User: What surface does this minibinder cover on its target, a RES domain-containing protein from Geobacteraceae?

Target: MEEYCFCAFSAHATNPSRWSDGSFRIWQGAQAVATAIHEALHHAARIFVSRYGAKALDDWEEERTLVSAECTALLVDVTGLSSRYGWLVEEDHSRCQELGRFIRDRHQPGVLYDSARHTGGVCAAIFHRDALGSPKMAESVTFTISGGTLIATDASGKEVASRPTP

Starting binder: MISLEDYIDEFFDDDDDYEFNYEFSEENYEEQVEFLRDLFNILLGDEDYELTEEEVEEYKALFKSPSTTLVMLIIYYFLDDN

In silico complex, binder last:
């Protein structure tokens, strides 16, 4: 069995994301497990269509492993600002990417922001490895597809998130 | 297989060491205010916007409130390649 490790928010170092236009790498995570699952499921839904095509597999299944890490760095905190600055949670990432580049160029370790995928959730984008410590593996989550919907299920079999495939 | 530490390392460039966790102080007050002005202009989309003293104090809270946030990440896991 070949294994692929893949960040929930960041698929590849050179792929554009909310806070990077692809010219620099970032790590992205969330404060709560539920938020991380919603973010990962959004990314999985996009990748699923690219890899398997629409309406591809009723028996598709992927396992994800939760990883926690401690962040001891002071982050630029833009949480609670998305109602005032709607571009913080919009699908057009160009303004967020400009802000991310500015923060990184000024050697700030990252940004703390509202989740666009989980209302009330908080995410972080980290630009510097030393901001993260004590990584630990935790529970697994299983992604499946049913009736055109991606579903995330925890280890007990409980559905914790779902998203329609695009 | 790679270790968890090696996996996390793959999300970062090989950057020079740099100090982070800016603290506002009398010694670097002007530089901090300049950073806040530039940050705020990005937020507003107005490069010529002049911050008021009240706005500077409001946005200094973004940097005076230490973040000790525990960040959780879901790592995409294992895909069978067959």
């Amino acid at each position: 069995m070949e294994e692929y490790c893949f960040c929930a928010f960041s698929a590849h170092a050179t792929n554009p994301s909310r806070w990077s236009d692809g010219s620099f790498r970032i790590w992205q995570g969330a404060q709560a497990v539920a938020t991380a699952i919603h973010e990962a499921l959004h990314h999985a839904a996009r990748i699923f269509v690219s890899r398997y095509g629409a309406k591809a597999l009723d028996d598709w299944e992927e396992e994800r492993t939760l990883v926690s890490a401690e962040c001891t760095a002071l982050l630029v905190d833009v949480t609670g600002l998305s109602s005032r600055y709607g571009w913080l949670v919009e699908e057009d990432h160009s303004r967020c990417q400009e802000l991310g580049r500015f923060i990184r160029d000024r050697h700030q370790p990252g940004v703390l922001y509202d989740s666009a995928r989980h209302t009330g959730g908080v995410c972080a984008a980290i630009f510097h490895r030393d901001a993260l410590g004590s990584p630990k593996m935790a529970e697994s989550v299983t992604f499946t597809i049913s009736g055109g919907t991606l579903i995330a299920t925890d280890a007990s079999g409980k559905e914790v998130a779902s998203r329609p495939t695009p | 297989m790679i270790s968890l530490e090696d996996y996390i390392d793959e999300f970062f460039d090989d950057d020079d060491d740099y100090e982070f966790n800016y603290e506002f102080s009398e010694e670097n007050y002007e530089e901090q205010v300049e950073f806040l002005r530039d940050l705020f202009n990005i937020l507003l989309g107005d490069e010529d916007y002049e911050l008021t003293e009240e706005e500077v104090e409001e946005y200094k809270a973004l940097f005076k409130s230490p973040s000790t946030t525990l960040v959780m990440l879901i790592i995409y896991y294992f895909l069978d390649d067959n």

Expert: Its first helix and the following loop cover the target's Trp27, Arg129 and Pro135, while its second helix lies against the target's Leu99 and Phe102. All structures and binding outcomes here are computed, not measured.

User: In the first trial, do Y76S and Y77E leave affinity intact?

Expert: Predicted affinity actually increases, so this becomes the working design. The binder shifts, and its Ser76 trades tyrosine's packing on target Phe6 and Cys7 for hydrogen bonds to Glu63 and Thr65. Glu77 makes no lasting contact. Closer strand pairing may explain the pair's gain.

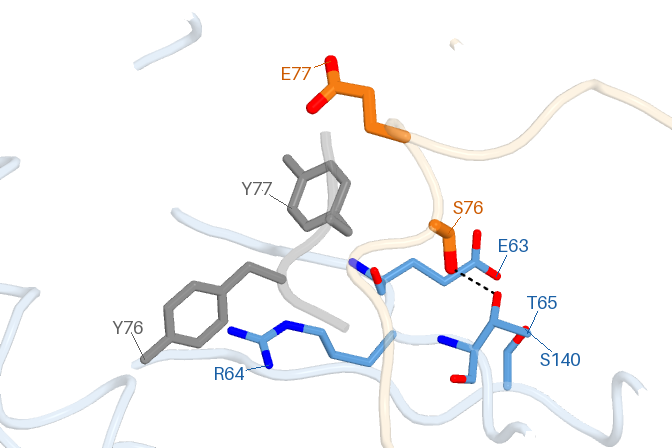
Y76S and Y77E near target Glu63 and Thr65, with old side chains gray, new ones orange and target residues blue. Here and below, any dashes link polar atoms that lie close in one sampled model; the text goes by what most predictions agree on, which may be fewer bonds.

User: Do D9Q and F11E together tend to improve or spoil binding?

Expert: They spoil predicted binding and are dropped. Neutral Gln9 cannot keep the binder's salt bridge to target Arg129, and Glu11 gives up phenylalanine's packing on target Ile26 and Trp27. Either could be responsible.

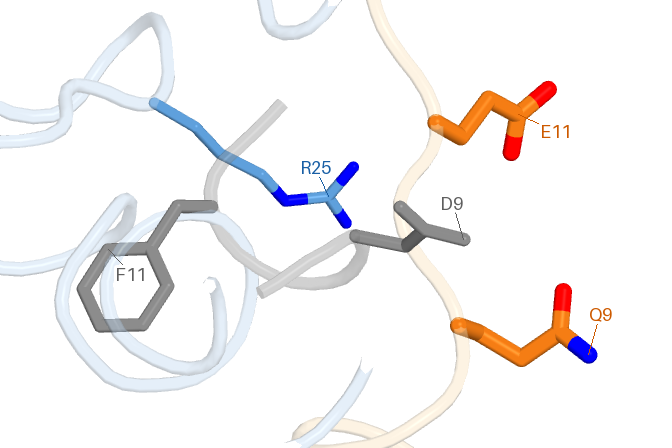
D9Q and F11E, with target Arg25.

User: Would you expect M72L to loosen the binder's hold?

Expert: Yes, the modelled hold loosens, so methionine stays. Binder Met72 packs on target Trp27 and pairs backbones with Val67, whereas leucine only grazes its neighbours and the binder shifts. Branching nearer the backbone may fit poorly here.

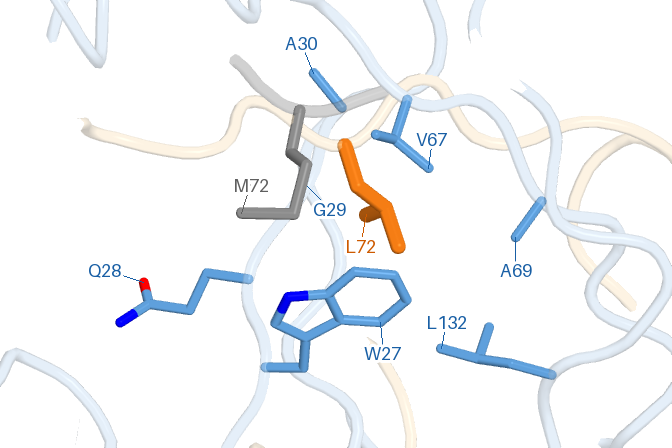
M72L near target Trp27 and Val67.

User: Should L70F with I74V be considered a gain-of-binding variant?

Expert: No, predicted binding is neutral, and neither is kept. Binder Phe70 still packs on target Trp27 and Ala124, adding Leu112 among others but losing Ile126. Binder Val74 keeps isoleucine's contacts with target Thr65 and Val67. These hydrophobic swaps appear tolerated together.

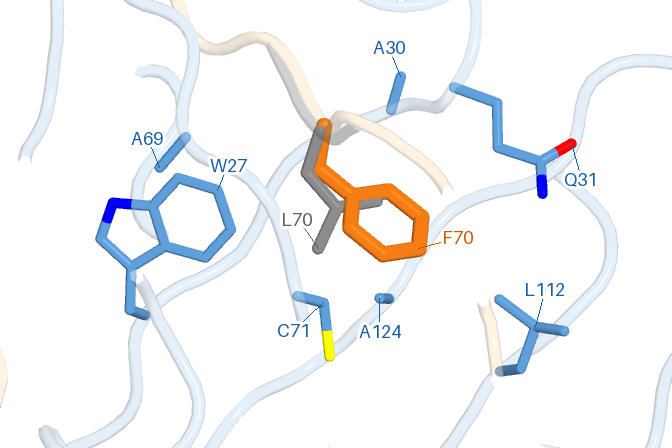
L70F among target Trp27, Leu112 and Ala124.

User: Is L4A an improvement or a regression over the working design?

Expert: A predicted regression, so it is set aside. The shorter side chain still touches target Pro135 and Lys136 but misses Val67 and Met137. Binder Phe11 also loses target Ile26, suggesting the effect spreads along this helix.

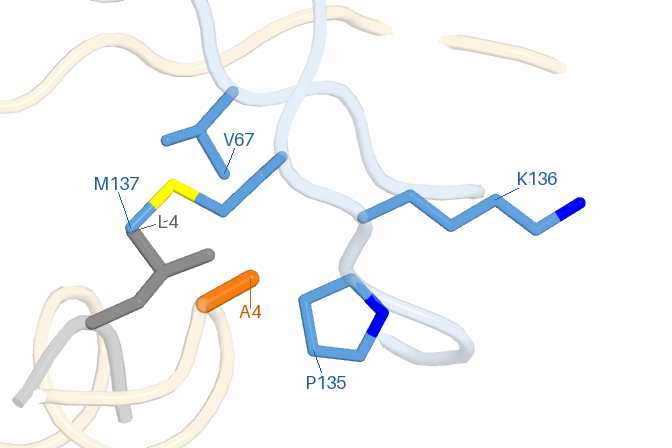
L4A beside target Val67, Pro135, Lys136 and Met137.

User: Does affinity survive Y22T, P66V and M72Q together?

Expert: It rises in the prediction, and all three join the working design. Binder Val66 supplies the backbone NH that proline lacks, pairing with target Ala73, and packs on Leu75. Binder Gln72 preserves methionine's contacts and adds hydrogen bonds to target Trp27 and Gln28. Binder Thr22 gives up tyrosine's packing on target Gln108. The new bonds plausibly help, though no mutation is isolated.

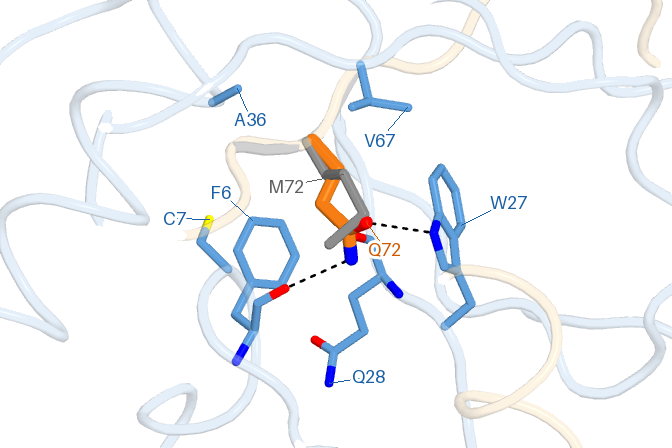
M72Q beside target Trp27, Gln28 and Val67.

User: Would F35L with S65F help binding or harm it?

Expert: Predicted binding suffers badly, and both are discarded. No reliable complex emerges, so new contacts cannot be read. Binder Phe35 normally packs on target Val76, Phe102 and Ile103, while Ser65 only brushes Ala73 and Leu74. Shrinking the first could leave a gap, and enlarging the second could cause crowding.

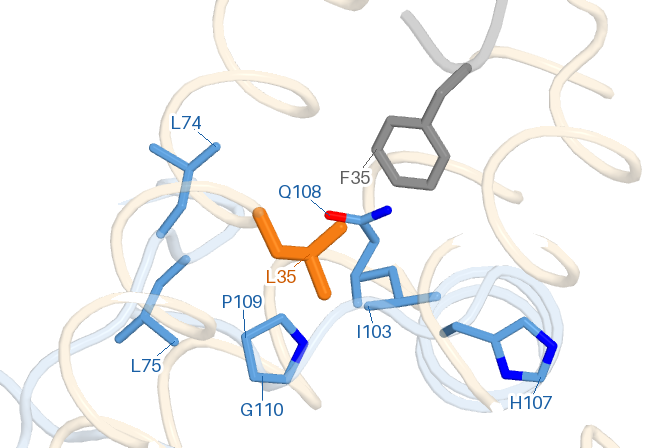
F35L laid onto the earlier pose, near target Leu74, Ile103 and Gln108.

User: Is L43F likely to loosen the hold?

Expert: No, it tightens the predicted hold and enters the working design. Binder Phe43 keeps leucine's contacts with target Trp87 and Leu99, and also reaches Arg95, Glu98 and Phe102. The broader ring probably fills this partly aromatic patch better.

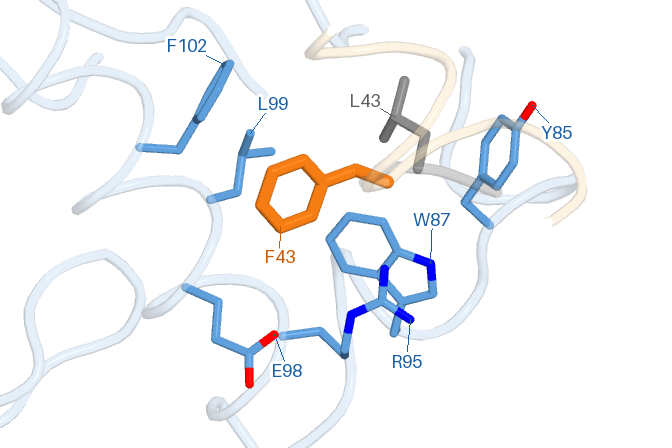
L43F among target Trp87, Arg95, Leu99 and Phe102.

User: Does L44I count as a gain of binding?

Expert: No, it loses predicted binding, so leucine remains. Binder Leu44 packs on target Tyr85 and hydrogen-bonds to it through the backbone; isoleucine does neither. Neighbouring Phe43 also loses target Glu98 and Phe102. Isoleucine's beta branch may sit awkwardly in this helix.

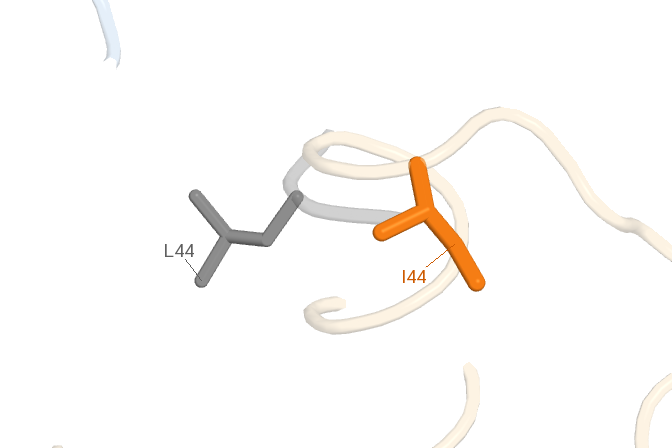
L44I, with no target residue close enough to draw.

User: Are T68N and L79M a step forward or back?

Expert: Neither: they are predicted to perform on par, and are not kept. Binder residue 68 pairs with target Cys71 through its backbone, which asparagine does too. Binder Met79 retains leucine's packing on target Met137, though not Thr65.

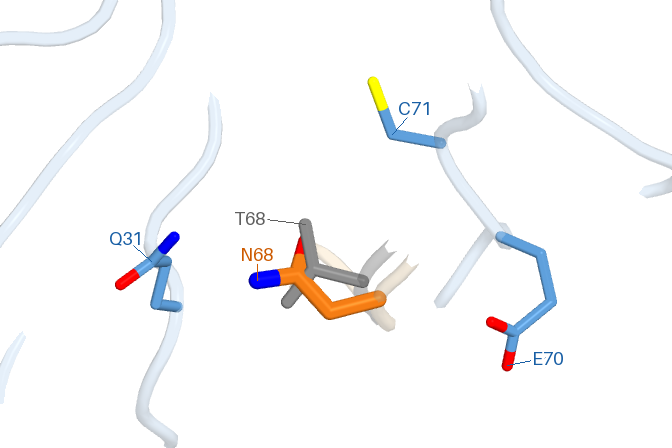
T68N beside target Gln31, Glu70 and Cys71.

User: Does F78L leave affinity intact?

Expert: Yes, predicted affinity is intact, and the working design stays unchanged. Binder Phe78 packs on target Phe9 while leucine finds no stable partner, so that contact seems dispensable.

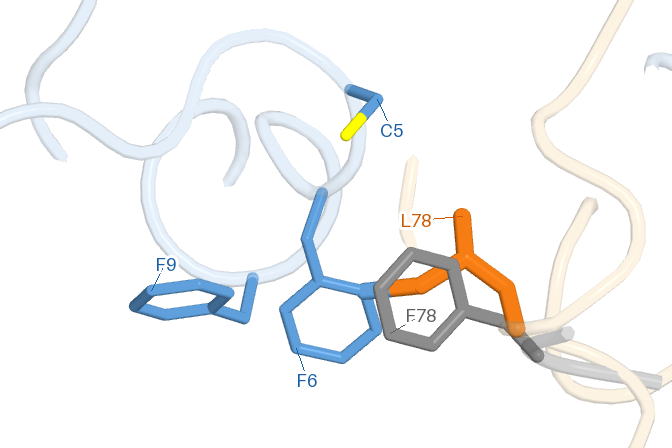
F78L near target Cys5, Phe6 and Phe9.

User: Does Y7H tend to improve or spoil binding?

Expert: It seems to do neither in the prediction, so tyrosine stays. Binder Tyr7 also rests on target Phe9, and the smaller, more polar histidine lets go at little apparent cost.

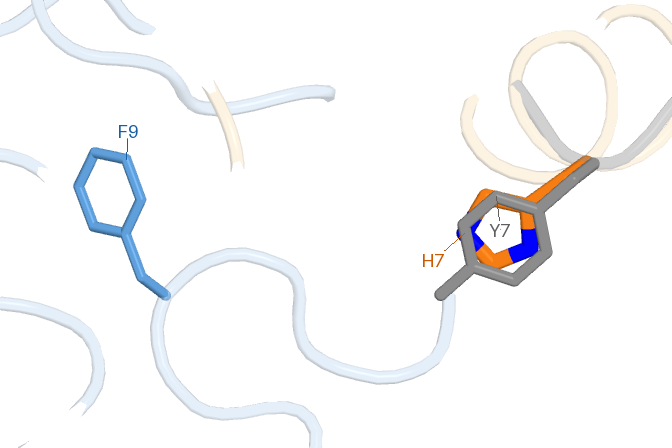
Y7H near target Phe9.

User: Would you expect F12H, F35N and S65R to weaken the hold?

Expert: Yes, the predicted hold is far weaker, and none is kept. The binder shifts, and its His12 abandons phenylalanine's site among target Trp27, Ile126, Phe127 and Leu132. Of binder Phe35's partners, asparagine retains only target Arg106. Binder Arg65, like serine, makes only glancing contact. Making two well-packed rings polar is a likely cause, though their shares cannot be separated.

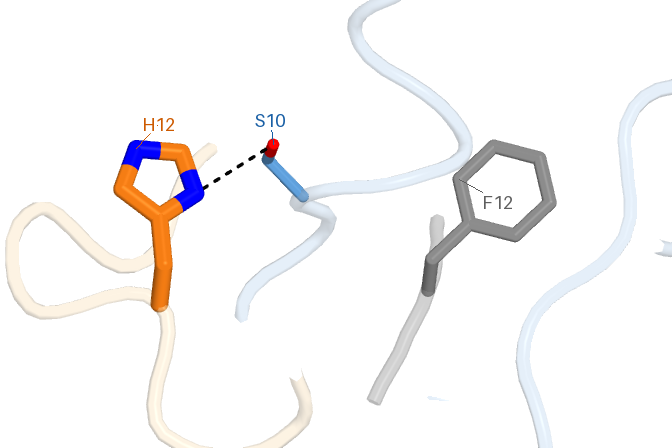
F12H, with target Ser10.

User: Should L44N with V71D be considered a gain?

Expert: No, predicted binding falls sharply, and both are dropped. With no trustworthy complex, only the old contacts offer clues. Binder Val71 packs on target Val33 and Ala36, where burying aspartate's charge would probably be costly. Asparagine might also forfeit binder Leu44's packing on target Tyr85.

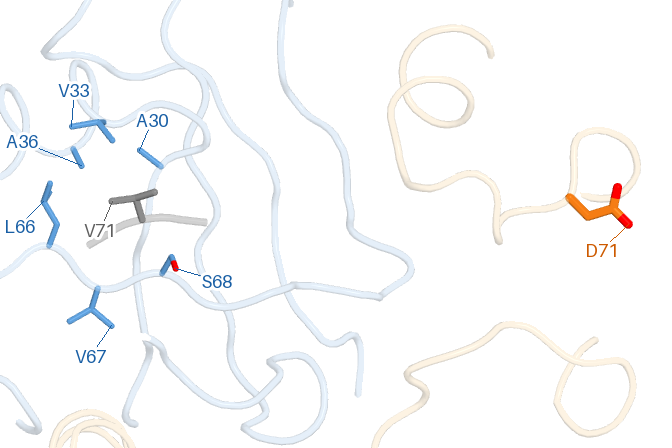
V71D laid onto the earlier pose, near target Ala30, Val33 and Ala36.

User: Is L4A combined with F11Q an improvement or a regression?

Expert: A predicted improvement, and both enter the working design. Binder Ala4 again loses target Val67 but now keeps Met137, while binder Tyr7 picks up Val67. Binder Gln11 keeps phenylalanine's packing on target Trp27 and releases Ile26. Since L4A alone fared worse on an earlier design, its effect seems to depend on context; the contacts do not clearly explain the gain.

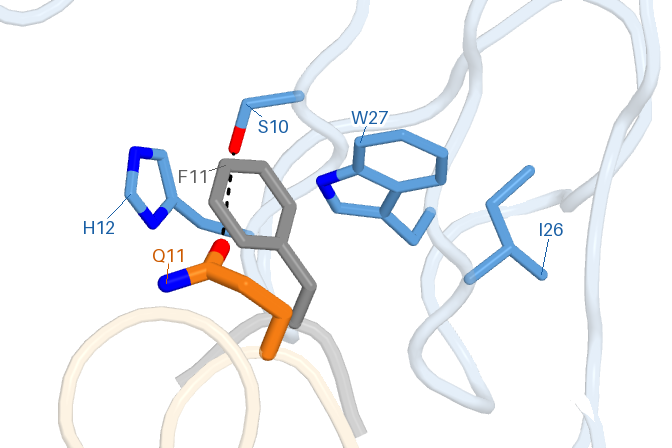
F11Q near target Ile26 and Trp27.

User: Do E5K and L39F preserve affinity?

Expert: No, predicted affinity drops, so neither is kept. Lysine removes binder Glu5's salt bridge and puts a like charge near target Arg129. Binder Phe39 adds target Leu99 to leucine's contact with Phe102, but binder Ile42 and Leu44 lose their bonds to target Arg95 and Tyr85. Repulsion, crowding or both could be responsible.

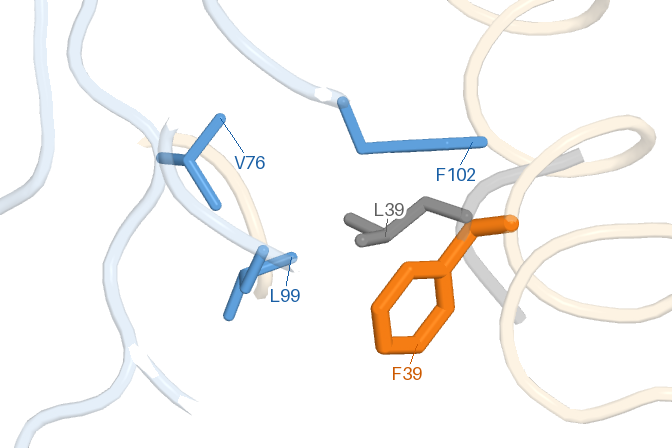
L39F near target Val76, Leu99 and Phe102.

User: Which design comes out best, and what does this target want?

Expert: The best carries L4A, F11Q, Y22T, L43F, P66V, M72Q, Y76S and Y77E, and is predicted to bind far better than the start.

Final binder: MISAEDYIDEQFDDDDDYEFNTEFSEENYEEQVEFLRDLFNIFLGDEDYELTEEEVEEYKALFKSVSTTLVQLIISEFLDDN

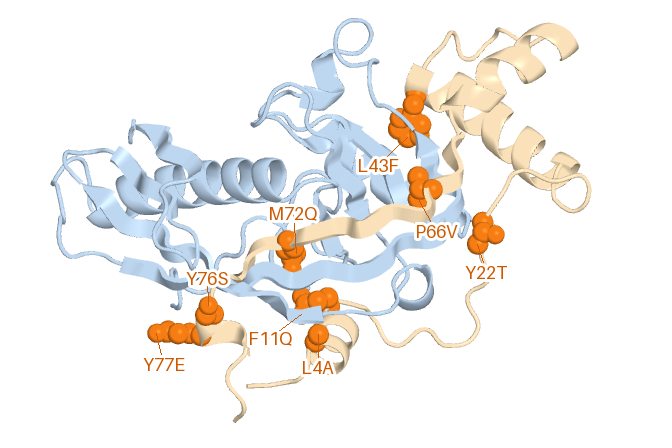
The final complex, with target pale blue, binder pale orange and changed side chains as orange spheres.

The predictions favor a binder strand that pairs along the target from Glu63 to Leu75. It works with Val66 offering its backbone, hydrophobic side chains at 70 and 71, Gln72 bonding to target Trp27, and small, polar Ser76.

They also favor aromatic rings at binder positions 12, 35 and 43, with Leu44 against target Tyr85. The binder's Glu5 and Asp9 complement target Arg129, while its Asp13 and Asp38 meet target Arg25, Arg104 and Arg106. The clearest single gain is L43F; the others come in combinations.

The predictions argue against leucine at binder position 72, isoleucine at 44, and alanine at 4 as a lone change. With less certainty about individual causes, they also discourage removing the acids facing target Arg129, shrinking Phe12 or Phe35, enlarging Ser65, or placing a charge at 71.